Student: The target is a DUF1905 domain-containing protein from Micrococcales: MEALEHTFSTVLVGDMGPHRWTCAIVEGSPEILGTGKAVRVRADIDGVITLTSLLPYRGRHMLPVKQAILNEIGKTAGDTVRVTIIGA

The starting minibinder is: NNFHFDFEGMDLTDDEQYSIAGKIYNLMIENPDKKDELLKEVRKLALVYTGDSAIADDFADPMRDSVDKRLAELRAAQ

Predicted structure:
Amino acid sequence: MEALEHTFSTVLVGDMGPHRWTCAIVEGSPEILGTGKAVRVRADIDGVITLTSLLPYRGRHMLPVKQAILNEIGKTAGDTVRVTIIGA
Amino acid sequence: NNFHFDFEGMDLTDDEQYSIAGKIYNLMIENPDKKDELLKEVRKLALVYTGDSAIADDFADPMRDSVDKRLAELRAAQ
Repeated sequence: MEALEHTFSTVLVGDMGPHRWTCAIVEGSPEILGTGKAVRVRADIDGVITLTSLLPYRGRHMLPVKQAILNEIGKTAGDTVRVTIIGA
Repeated sequence: NNFHFDFEGMDLTDDEQYSIAGKIYNLMIENPDKKDELLKEVRKLALVYTGDSAIADDFADPMRDSVDKRLAELRAAQ
């Protein structure tokens, strides 16, 4: 049994995905996840735990951060967040 | 204005799926009274592609917020 746990800091990027999402990009994600496909995960974003999906994007994955979470952590595109991805 | 999209049987790449979702996003901006209907189509696209209702929701929910924000920006620019 392999447990995924991957922690990184990144700058939130706006206007991502189909358009206008604020996302954290997960560098090296296909190797970390073992797939290039969409994956549902637990994510800790600046201490806020959420169930969400990593969505395929240009050979990596993006983590769209819902507005409610952005409001709770007081951040927006251009700000740095600490992300921990925990496999389901 | 009957926005019906048939995604079954299509062999879409990630880029093609995202392009279609972006077109639906633009339709929501152009037809704000049809936003909820069009969000169902985005969710349907994601569900057909992924086979997972939770992933489909995670795809569609942030798009609702993005559309609402964009519409507010356009109103403020008048």

Where do they meet?

Tutor: On the target's strands and nearby loops. In binder helix 1, Y18 lies against target P18, P56 and M62. In helix 3, D58 forms a salt bridge with target R40 and hydrogen bonds with target S53, while F59 and P62 rest on target W21. Every structure and effect on binding here is a computer prediction, with nothing measured.

Student: What does the first step, D58E+M63L, do?

Tutor: The modelled interface deteriorates. Binder M63 only grazes target W21, so the longer glutamate may be upsetting D58's bonds to target R40 and S53, but the variant has no reliable pose.

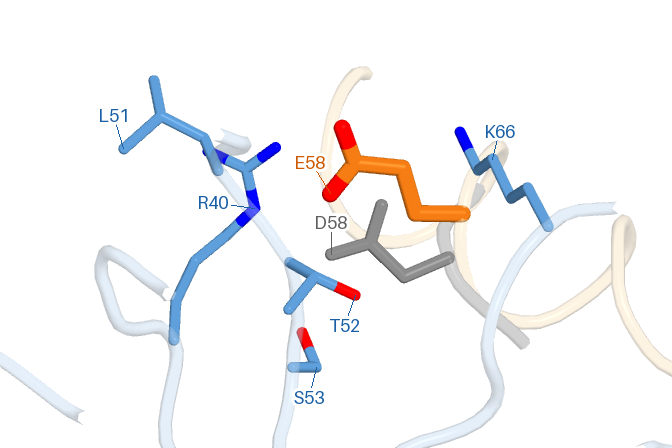
D58E overlaid on the earlier pose, with the old side chain gray, the new one orange, and target residues including R40 and S53 blue. Only one of the repeated predictions is pictured each time, with dashes for its possible hydrogen bonds; a bond that most other predictions lack is treated as absent in the text.

Student: And Y18S+A21R+S66R?

Tutor: The modelled interface deteriorates sharply, leaving the binder's placement uncertain. Serine cannot match Y18's reach, and the arginines may crowd the target loop from P18 to W21.

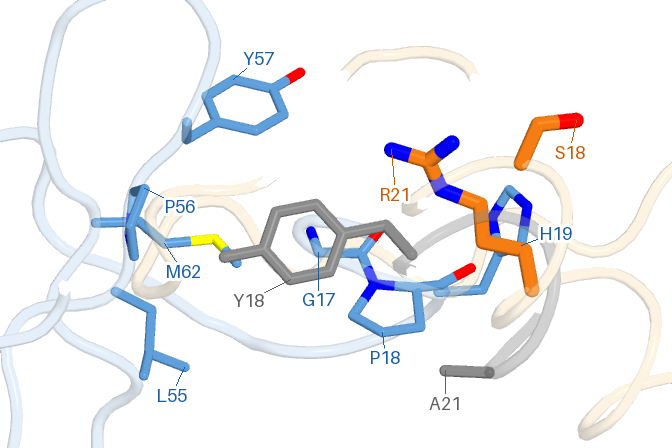
Y18S+A21R overlaid on the earlier pose, near target P18, H19 and P56.

Student: What about Y18G+I55M+R70G?

Tutor: Again the modelled interface deteriorates. The binder sheds a positive charge near target R20, but also Y18's ring and I55's branched side chain against target A38, R40 and S53. The new contacts cannot be trusted.

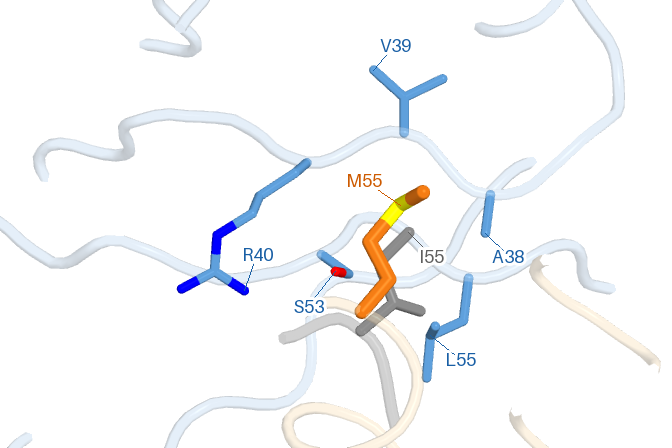
I55M beside target A38, R40 and S53.

Student: How does Y49W+A54R fare?

Tutor: The modelled interface improves, and this replaces the start as the incumbent, the design that mutations build on. In binder helix 2, Y49 has no consistent contact, whereas the larger W49 reaches target P56, which binder Y18 stops packing against. Binder R54 keeps alanine's contact with target R40 despite their like charges. The tryptophan plausibly helps, but neither mutation is isolated.

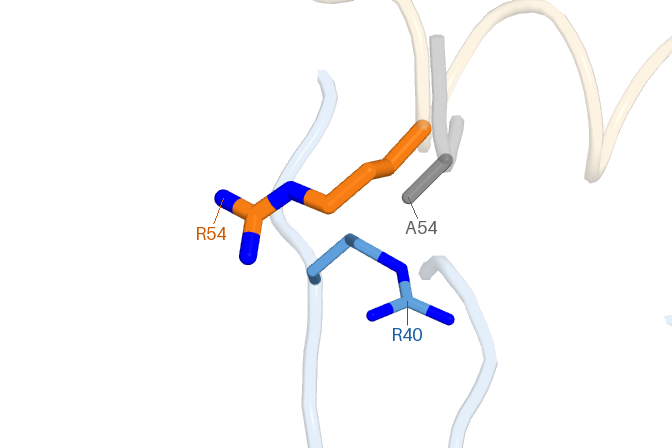
A54R beside target R40.

Student: And E37Q+P62H?

Tutor: A large improvement in the modelled interface makes this the incumbent. Binder position 37 stays off the target either way. H62 keeps proline's packing on target W21, adds target P64 and K66, and hydrogen-bonds to target T52 and, through its backbone, W21. Histidine seems to suit this partly polar patch, and removing proline may also steady helix 3.

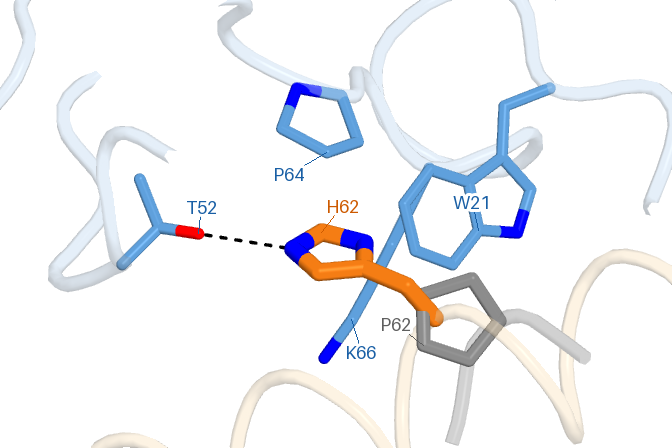
P62H among target W21, T52, P64 and K66.

Student: What comes of I55W+D58E?

Tutor: The modelled interface deteriorates badly, with no dependable pose. Tryptophan may be too bulky for I55's place against target A38, V39 and S53, while glutamate lengthens the binder's link to target R40.

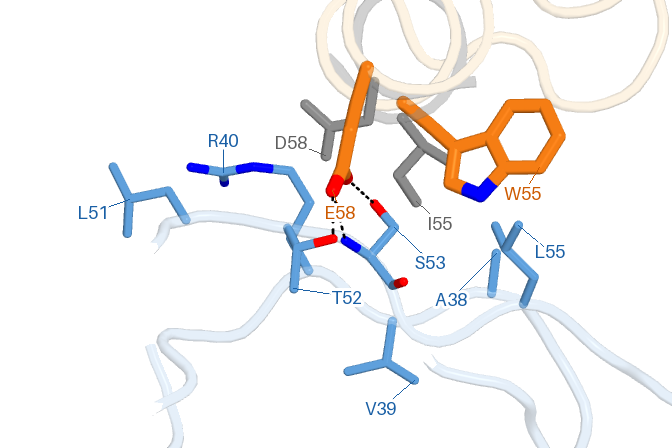
I55W+D58E near target A38, V39, R40 and S53.

Student: And D14P+A21G?

Tutor: The modelled interface is essentially unchanged, so the incumbent stays. Binder P14 sits more snugly on target P56, and binder D15 gains a salt bridge to target R58, but glycine gives up most of A21's contact with target H19. These effects may cancel.

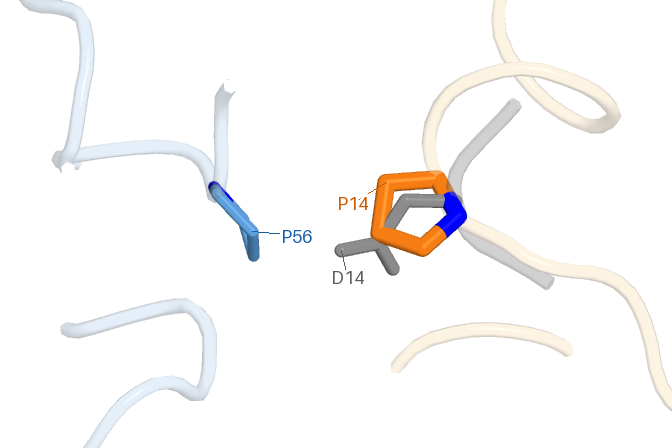
D14P beside target P56.

Student: What about Q17L+A21G+Y25R?

Tutor: The modelled interface improves, and all three mutations carry forward. Binder R25 keeps tyrosine's packing on target H19 and R20 and adds a hydrogen bond to H19's backbone, perhaps outweighing repulsion from R20. Binder L17 newly brushes target H19, and G21 only grazes it. Their separate shares are unknown.

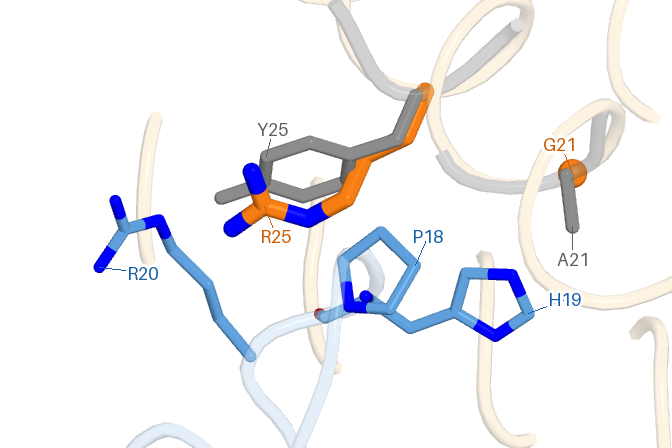
Y25R+A21G beside target P18, H19 and R20.

Student: How does Y18N+D58Y+D65H do?

Tutor: The modelled interface deteriorates steeply, and no clear pose emerges. The binder loses Y18's ring and D58's charge, along with the aspartate at 65 that bonds to target Q67's backbone. Any of these could matter.

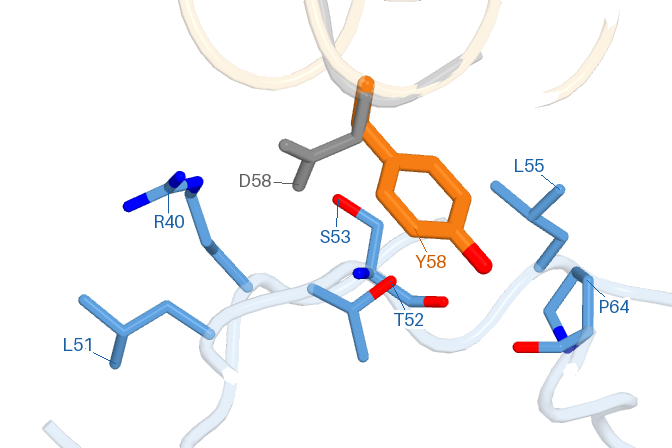
D58Y overlaid on the earlier pose, near target R40, T52 and S53.

Student: And D58L+D65S?

Tutor: Here too the modelled interface deteriorates greatly, with the placement unresolved. Leucine is close to aspartate in size, but its side chain can neither pair with target R40 nor hydrogen-bond to target S53, a likely cost.

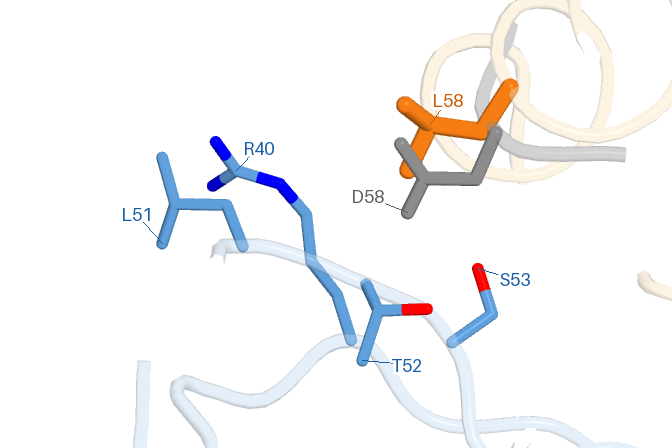
D58L beside target R40, T52 and S53.

Student: What does D58E+F59D do?

Tutor: The modelled interface deteriorates severely. Binder F59 nestles among target H19, W21 and L55, where a charged aspartate is probably costly to bury. There is no credible pose to check that against.

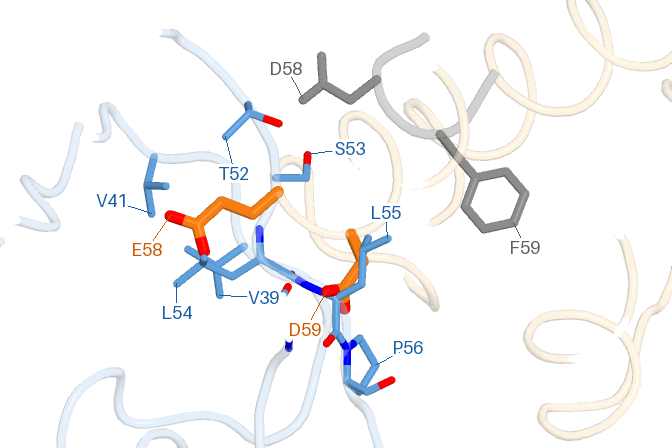
D58E+F59D overlaid on the earlier pose, near target T52, S53 and L55.

Student: And D58E+S66P+K69E?

Tutor: This brings a large deterioration in the modelled interface. Binder E58 retains the bonds to target R40 and S53, so glutamate can make them, though perhaps with strain. Binder P66 loses serine's hydrogen bond to target H19's backbone and may distort helix 3, while E69 loses lysine's contact with target Q67.

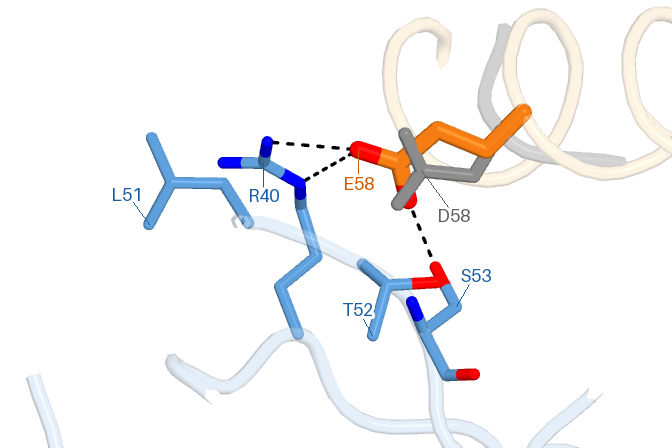
D58E beside target R40, T52 and S53.

Student: What about Y18R+R54A+H62F?

Tutor: The modelled interface deteriorates. Binder R18 preserves tyrosine's hydrogen bonds but stops packing on target P18, P56, Y57 and M62. Binder F62 packs broadly but cannot hydrogen-bond to target T52. Removing R54's like charge near target R40 apparently does not compensate.

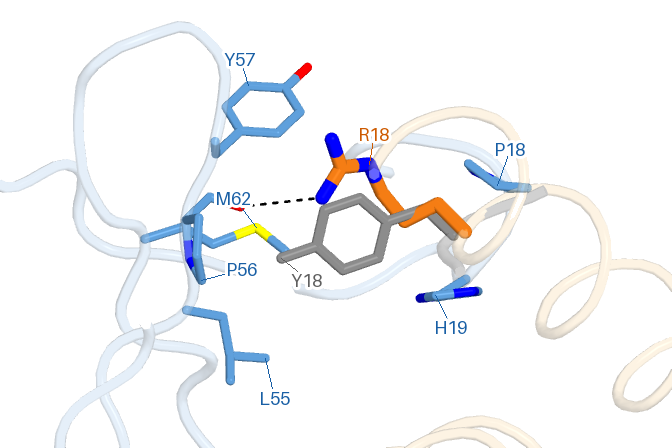
Y18R among target P18, H19, P56, Y57 and M62.

Student: And Y18Q+D65S?

Tutor: Here the modelled interface deteriorates sharply. Binder Q18 also keeps the hydrogen bonds yet loses packing on target P56, Y57 and M62, suggesting that the ring itself matters. Binder S65 only skims target K66 and Q67, losing aspartate's hydrogen bond.

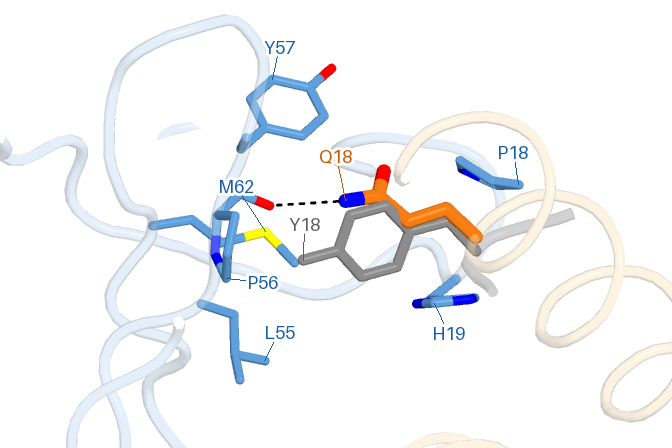
Y18Q near target P18, H19, P56 and Y57.

Student: How does D14L+Y18N+D65S fare?

Tutor: Against the incumbent, the modelled interface deteriorates heavily. Binder L14 and S65 hold their predecessors' contacts, which points toward N18. That short side chain meets only target P18 and H19, and binder G22's backbone bond to target H19 disappears too.

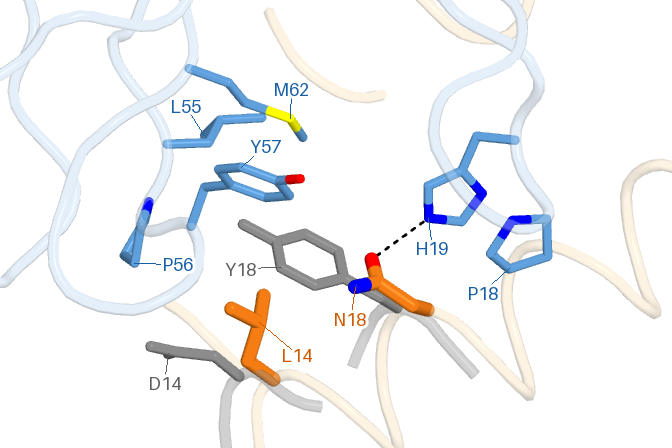
Y18N+D14L near target P18, H19 and P56.

Student: What comes of R54K+F59Y?

Tutor: The modelled interface deteriorates. Binder K54 still lies against target R40, and binder Y59 keeps phenylalanine's packing while adding a hydrogen bond to target H19. However, binder Y18 and G22 lose their backbone bonds to that histidine, so the new hydroxyl may compete with them for it.

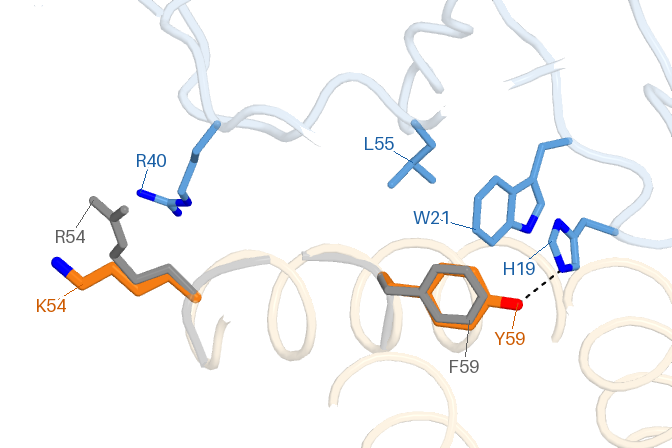
F59Y+R54K near target H19, W21, R40 and L55.

Student: And Y18L+G22L+D61E?

Tutor: A steep deterioration in the modelled interface follows. Binder L18 keeps some packing but neither of tyrosine's hydrogen bonds, so greasy bulk alone seems insufficient. Binder L22 touches target P18 but loses glycine's backbone bond to target H19, while binder E61 gains packing on target K66.

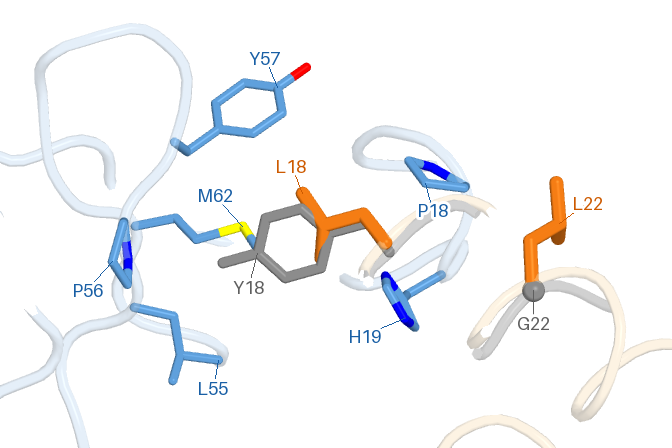
Y18L+G22L near target P18, H19, P56 and Y57.

Student: What does R25M+F59A do?

Tutor: The modelled interface deteriorates greatly, and the incumbent stands. Binder M25 still touches target H19 but loses arginine's bond to its backbone and the contact with target R20. Binder A59 merely brushes target W21, probably leaving a gap where phenylalanine meets target H19, W21 and L55.

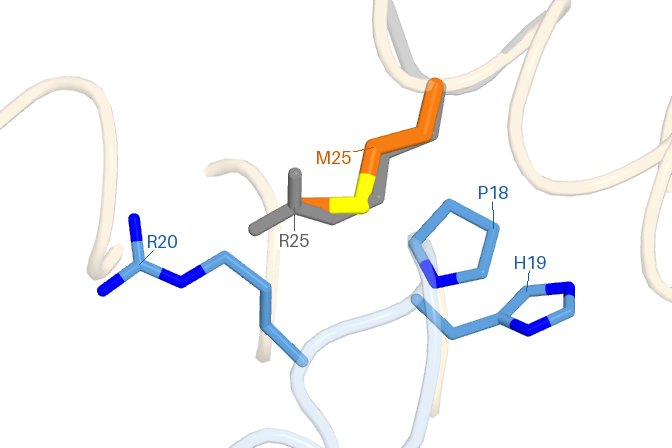
R25M beside target P18, H19 and R20.

Student: Which design comes out best overall?

Tutor: The one combining Y49W+A54R, E37Q+P62H and Q17L+A21G+Y25R. Its modelled interface improves greatly on the start and is predicted with confidence. Its sequence is: NNFHFDFEGMDLTDDELYSIGGKIRNLMIENPDKKDQLLKEVRKLALVWTGDSRIADDFADHMRDSVDKRLAELRAAQ

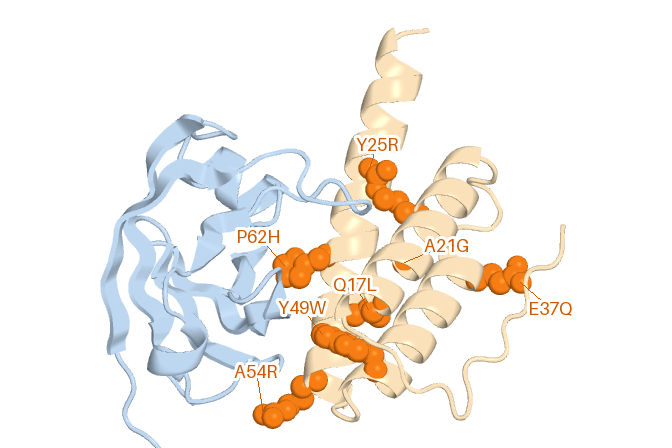
The final complex, with the target pale blue, the binder pale orange and the side chains that differ from the start as orange spheres.

Student: So what does this target want from a binder?

Tutor: The predictions favor three anchors, inferred from steps that each combine mutations. At binder 18, tyrosine supplies both a ring against target P18, P56, Y57 and M62 and a hydrogen bond to P56's backbone. At binder 58, a short aspartate pairs with target R40 and S53. At binder 59, a nonpolar phenylalanine sits among target H19, W21 and L55.

Around them, the predictions favor binder H62, which packs on target W21 and bonds to target T52, a bulky W49 over target P56, and a compact, branched I55. Binder G22, R25 and S66 supply hydrogen bonds to target H19.

They argue against losing those bonds, enlarging binder 55, putting proline within helix 3 or replacing an anchor. Even the conservative D58E and F59Y appear only in steps where the modelled interface deteriorates.